User: A small designed binder covers one face of a carrier domain-containing protein from a Myxococcales bacterium. What does that face look like, and how does the binder sit on it?
Target sequence: MPLKTGGGSSPERLAEIHSDLVMILRDHCELPGDWAPSTRLQADLGLDSMGLLNFALEVENHFQVFLNEPPDQPPETLREVAELVAQALDSLA
Starting binder sequence: PPFYENATVEEMKEYVRENPPIDPLVMRYFYQGLKRDASEEEIEEFLEVLEETGNTEYYKLFKKRFQ

The two are predicted to dock like this:
Amino acid sequence: MPLKTGGGSSPERLAEIHSDLVMILRDHCELPGDWAPSTRLQADLGLDSMGLLNFALEVENHFQVFLNEPPDQPPETLREVAELVAQALDSLA
Amino acid sequence: PPFYENATVEEMKEYVRENPPIDPLVMRYFYQGLKRDASEEEIEEFLEVLEETGNTEYYKLFKKRFQ
Repeated sequence: MPLKTGGGSSPERLAEIHSDLVMILRDHCELPGDWAPSTRLQADLGLDSMGLLNFALEVENHFQVFLNEPPDQPPETLREVAELVAQALDSLA
Repeated sequence: PPFYENATVEEMKEYVRENPPIDPLVMRYFYQGLKRDASEEEIEEFLEVLEETGNTEYYKLFKKRFQ
């Protein structure tokens, strides 16, 4: 029963997801850095359409979820990605 | 809306055969469609088309995710 939250993601879970996102960027996207949750995928990390595709695939593989945001409206920041991951994990129940 | 937002696997295969090289945004839409609607057999067919048409970077990315 641990980690079952009623209708939302805990700050602790989001922080754990964020830590994993930074690791994915370092290990699979060649973007090492101490990236904050406010870091913007395109403006700060420089991800273009191919980079966004690659990052999305690596995130989905790592967390074993599918992210279903529209491809032409990607999340702006790492925080938004973490929130999408949390929502997807909650949908798996 | 552009056809690739809701393309069938057969339409995706036809597009890839006719339009190399392929815009990564289009491939993100195809990826979403494969996740949502495609059978394992249909995914393998699409991967074969990527390989046959020389789209090796897309082939590697999709094969890694779907294997």

Model: The face is mostly helix, with a greasy strip of target residues M50, L53 and L57 down the middle. Acids line it: E58, E60 and E69, with P71 and D72 at one edge. Carrier domains typically ferry reaction intermediates on a cofactor attached to a conserved serine. The binder lays two helices here. From helix 2, R28 pairs with E69 and Y31 covers L57; from helix 4, Y58 covers M50 and L53, while K64 pairs with E58. All of this, structures and outcomes alike, is computed by a prediction model and untested by experiment.

User: The first design makes three swaps: L25I and Y29F on helix 2, and Y58R on helix 4. What do the old residues do?

Model: L25 rests against target P71 and D72, Y29 against P71, and Y58 against M50 and L53. The triple swap is inferior by the score, so the running best remains the starting binder. The model no longer places the binder with confidence, so no new contacts can be read. One likely factor is Y58R, which points a charge at a greasy patch, but the swaps come together and none can be singled out.

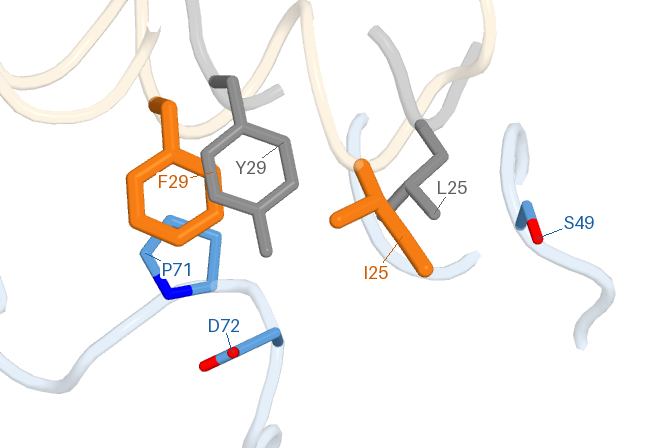
Close-up of Y29F and L25I in the binder, with old side chains gray, new ones orange and target residues S49, P71 and D72 blue. These views use one predicted model apiece and draw its polar contacts as dashes; the description keeps to bonds found in a majority of the models.

User: Next come N6G in a loop, and R28Y and Y29F on helix 2. N6 has no steady contact, R28 lies on L53 and P71 and pairs with E69, and Y29 touches P71. What happens?

Model: This design is expected to reduce affinity, and it is set aside. Again the binder has no reliable placement, so the contacts don't say which swap is at fault.

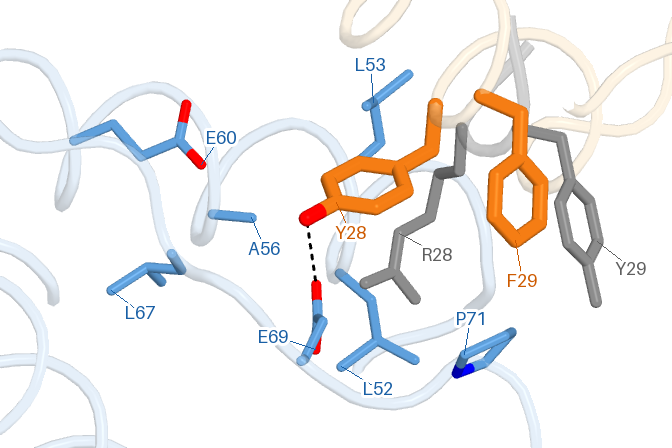
Close-up of R28Y and Y29F in the binder, with target residues L52, L53, A56, E60, L67, E69 and P71.

User: Then Y31F, Q32R and R65I, still on the starting binder?

Model: Y31 covers L57 and hydrogen-bonds to E60, Q32 rests on P71, and R65 lies over L57 and E60 while pairing with E60's charge. With all three swapped, the design is far superior by the score and becomes the running best. F31 keeps L57. R32 now pairs with E60, lies against F66 and hydrogen-bonds to the backbone of L67. I65 nestles among L57, E58 and N61. Probably the positive charge suits acidic E60 from position 32, while a greasy side chain suits L57 from position 65, though the three swaps aren't separated. K64 also gains a hydrogen bond to N54, and L25 lets go of P71.

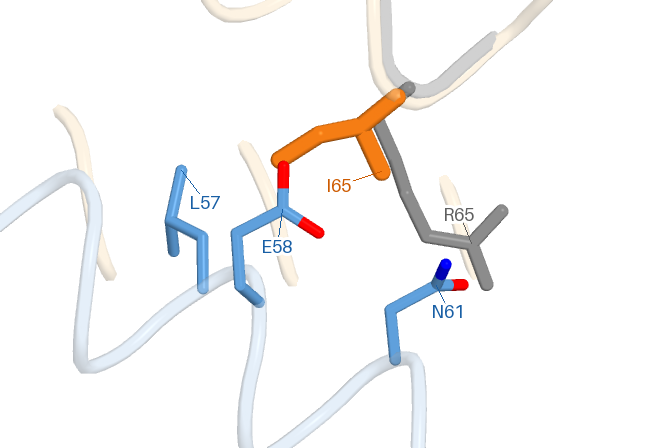
Close-up of R65I, with the old binder laid onto the new pose and target residues L57, E58 and N61.

User: On that running best, what about E40P? E40 is on helix 3.

Model: E40 has no steady contact with the target. The swap is inferior by the score and isn't kept. P40 touches nothing either, and L25 regains P71. The contacts don't explain the loss; proline's poor fit within helices may matter.

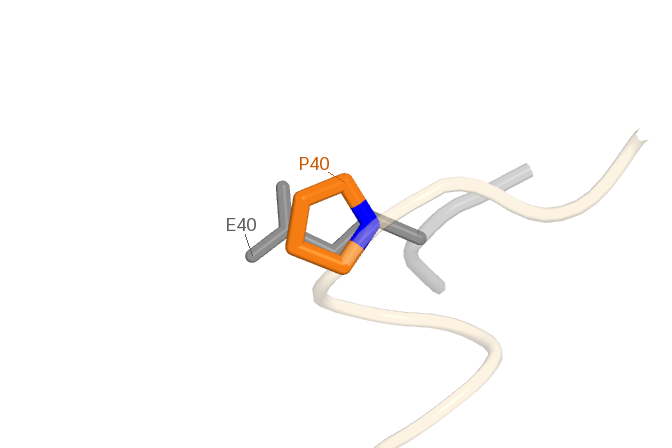
Close-up of E40P in the binder, with no target residue close enough to be drawn.

User: And E18N, on helix 1, also away from the target?

Model: E18 makes no steady contact, and N18 makes none. Affinity is expected to stay about the same, and the running best is unchanged. That fits a position the target doesn't feel.

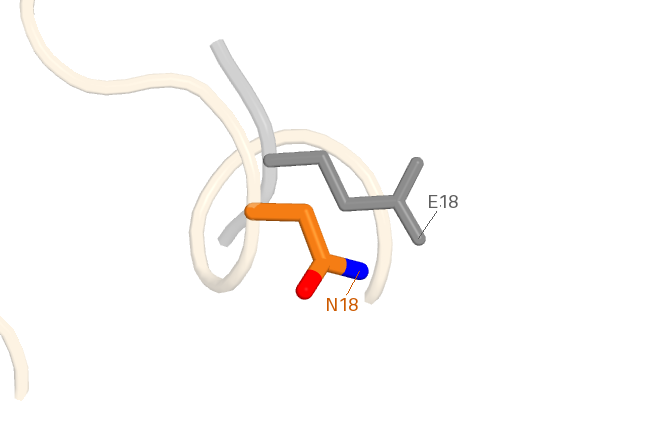
Close-up of E18N in the binder, with no target residue close enough to be drawn.

User: Now M27Q on helix 2. M27 only grazes target L53, so does it matter?

Model: It is expected to reduce affinity greatly, and M27 stays. The placement becomes unreliable, leaving no new contacts to read. Perhaps a polar side chain is unwelcome beside L53, but so light a contact hardly accounts for so large a drop.

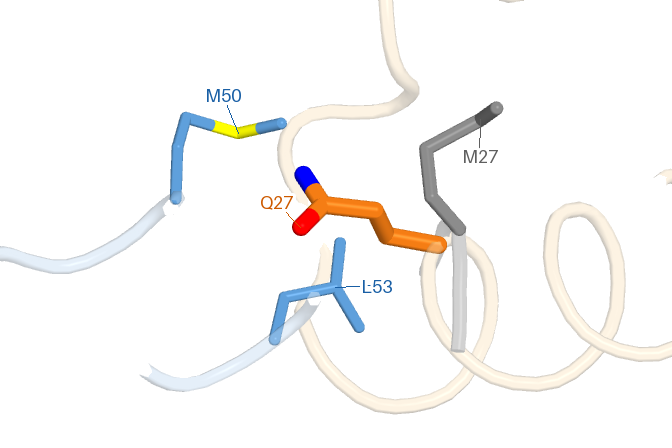
Close-up of M27Q in the binder, with target residues M50 and L53.

User: K64Q, on helix 4? K64 pairs with E58 and hydrogen-bonds to N54 and to the backbone of H28.

Model: By the score, this swap is far inferior, so K64 stays. Q64 keeps only a hydrogen bond to E58. Glutamine is neutral, so the charge pairing goes, and that is the likely reason.

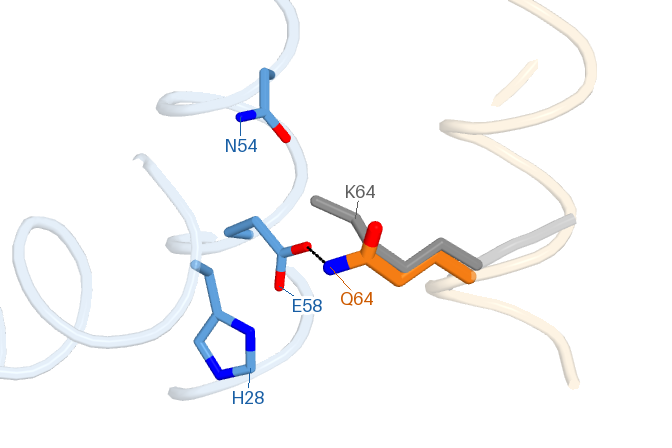
Close-up of K64Q in the binder, with target residues H28, N54 and E58.

User: What if R28H is combined with E40P? R28 now lies on L53 and pairs with both E60 and E69, while E40 still touches nothing.

Model: The pair is superior by the score, and both swaps carry forward. H28 lies over L53, L57 and E60 and hydrogen-bonds to E60; P40 remains contact-free, and R36 gains F66. Since E40P alone scores worse on the same background, R28H is the likelier source of the gain. Histidine's flat ring can lie on greasy residues and still bond to an acid.

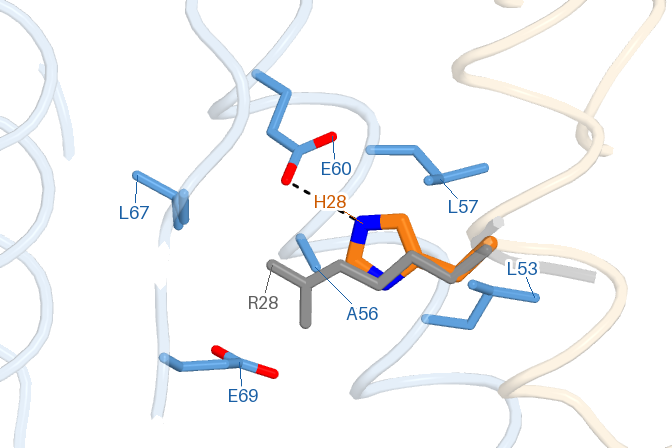
Close-up of R28H in the binder, with target residues L53, A56, L57, E60, L67 and E69.

User: Y29G, in the middle of helix 2? By now Y29 has no steady contact.

Model: Surprisingly for glycine, which tends to loosen helices, the swap is expected to enhance affinity, and G29 joins the running best. It touches nothing on the target, so the contacts don't explain the gain.

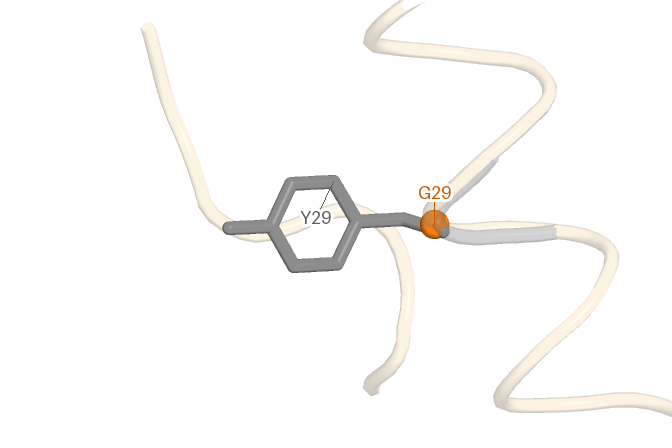
Close-up of Y29G in the binder, with no target residue close enough to be drawn.

User: F31Y, R32H and I65M together? F31 covers L57, R32 holds E60, F66 and the backbone of L67, and I65 sits against L57, E58 and N61.

Model: The outcome is about level by the score, so the three aren't adopted. Y31 and M65 keep their predecessors' contacts, and H32 keeps E60 and F66 but loses L67. Elsewhere, E57 gains M50, while P24 loses L53, K35 loses its hydrogen bond to N61 and F62 loses L57. Similar chemistry at the three swapped positions probably keeps the balance.

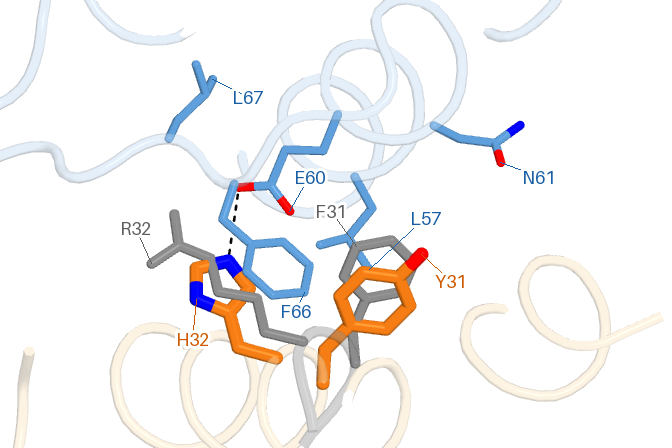
Close-up of R32H and F31Y in the binder, with target residues L57, E60, N61, F66 and L67.

User: F31L alone, then, trading the ring over L57 for a smaller greasy side chain?

Model: That is expected to reduce affinity by a wide margin, and F31 stays. The binder's placement is no longer dependable. Leucine is greasy too, so the missing aromatic ring is the likely problem.

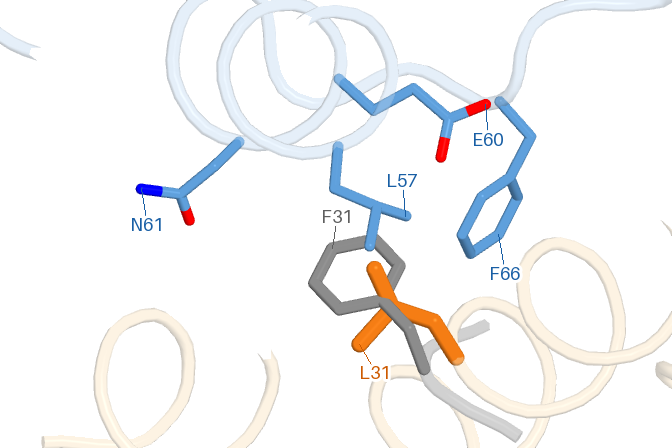
Close-up of F31L in the binder, with target residues L57, E60, N61 and F66.

User: L25E and D37N on helix 2, with L47I on helix 3? None of the old residues has a steady contact.

Model: Together they are superior by the score, and all three enter the running best. The new side chains don't touch the target either. The one change at the interface is a hydrogen bond from I65's backbone to N61, which may help, but the contacts don't show which swap matters.

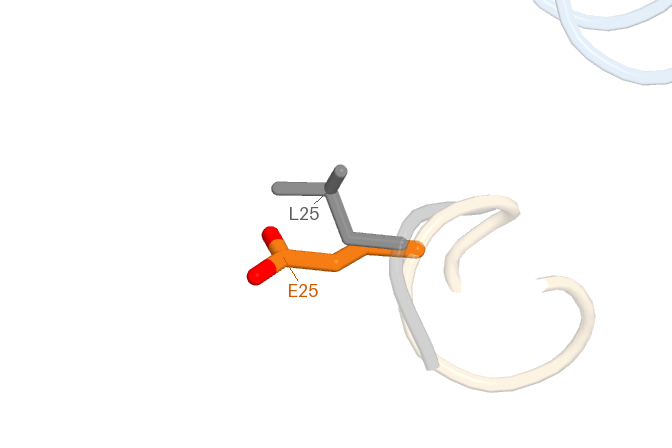
Close-up of L25E in the binder, with no target residue close enough to be drawn.

User: M27A, F31W and K35P, all on helix 2? M27 grazes L53, F31 covers L57, and K35 hydrogen-bonds to N61 and lies on F66.

Model: This trio is far inferior by the score and is dropped. A27 still grazes L53 and W31 still covers L57, but P35 touches nothing. P24 loses L53, R36 loses F66 and I65's backbone loses N61, while E57 gains M50. Proline can't replace lysine's polar reach and often disturbs helices, so K35P is a plausible culprit, though not an isolated one.

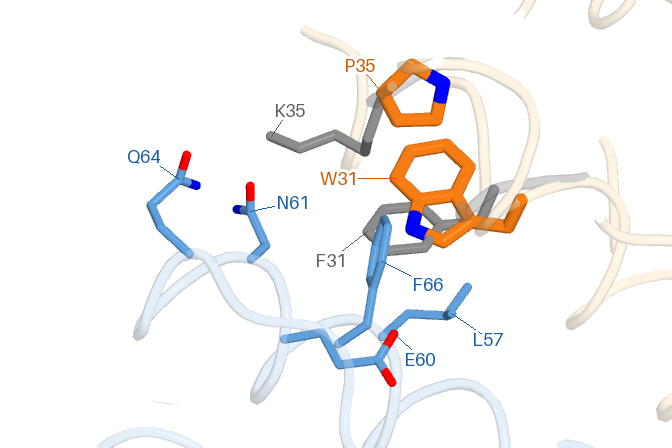
Close-up of F31W and K35P in the binder, with target residues L57, E60, N61, Q64 and F66.

User: I65P, on helix 4? I65 covers L57, E58 and N61, and its backbone bonds to N61.

Model: A large loss of affinity is expected, so I65 stays. No trustworthy placement remains. Proline's disruption of helices is the likely reason.

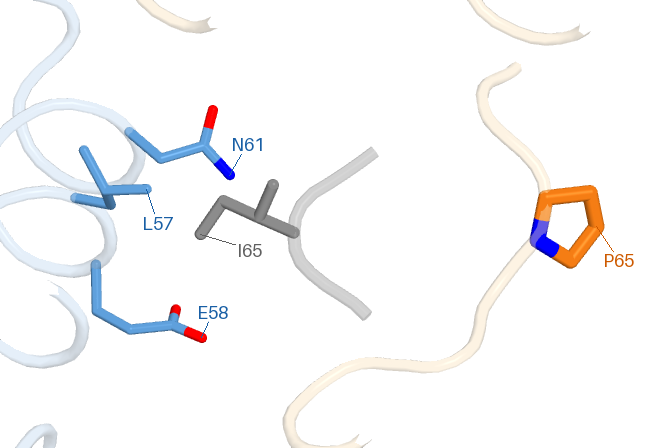
Close-up of I65P, with the variant laid onto the earlier design's pose and target residues L57, E58 and N61.

User: Y58I? Y58 rests on M50 and L53.

Model: The swap is far inferior by the score, and Y58 stays. I58 reaches only M50; P24 gains S49, and I65's backbone loses N61. Isoleucine is greasy but smaller and has no ring, which probably leaves L53 poorly covered.

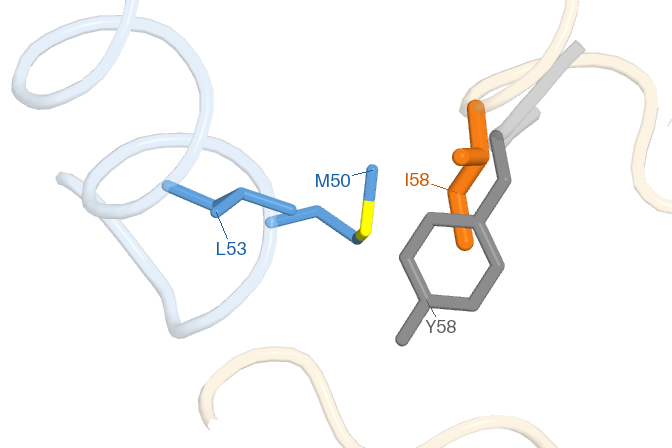
Close-up of Y58I in the binder, with target residues M50 and L53.

User: And R36N, where R36 lies against F66?

Model: Affinity is expected to be essentially unchanged, and R36 stays. N36 still lies against F66, so a charge seems unnecessary there.

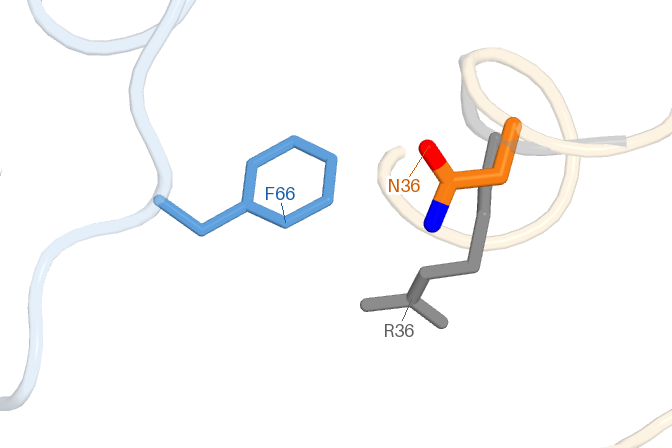
Close-up of R36N in the binder, with target residue F66.

User: So which design is the overall best?

Model: It is the one carrying Y31F, Q32R, R65I, R28H, E40P, Y29G, L25E, D37N and L47I, far superior to the starting binder by the score.
Best binder sequence: PPFYENATVEEMKEYVRENPPIDPEVMHGFFRGLKRNASPEEIEEFIEVLEETGNTEYYKLFKKIFQ

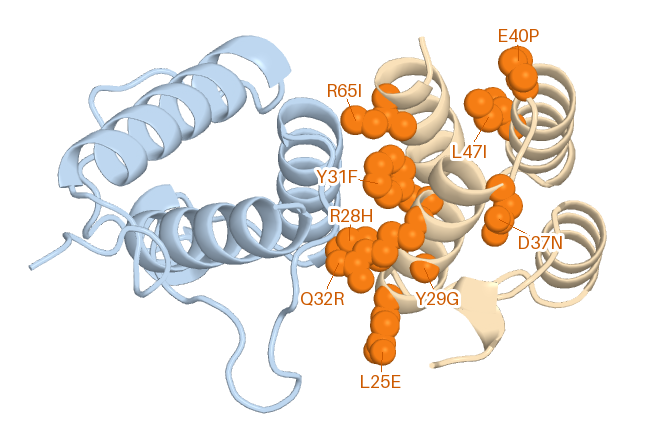
The whole complex, with the target pale blue, the binder pale orange and the side chains that differ from the start shown as orange spheres.

User: What does this target want from a binder?

Model: The predictions favor aromatic rings over the greasy strip: Y58 on M50 and L53, and F31 on L57, where tyrosine also seems tolerable but leucine does not. Position 65 wants a greasy side chain against L57; isoleucine serves, methionine looks acceptable in company, and proline fails. Position 64 wants lysine for E58, N54 and H28. Position 32 suits arginine, perhaps histidine, facing E60 and F66, and histidine at 28 seems to suit L53, L57 and E60. Keep M27 rather than glutamine, and probably K35 rather than proline. Position 36 is more forgiving. Avoid trading away the rings at 31 and 58 or the charge at 64. Swaps away from the interface, such as Y29G, can also shift the prediction for reasons the contacts don't reveal.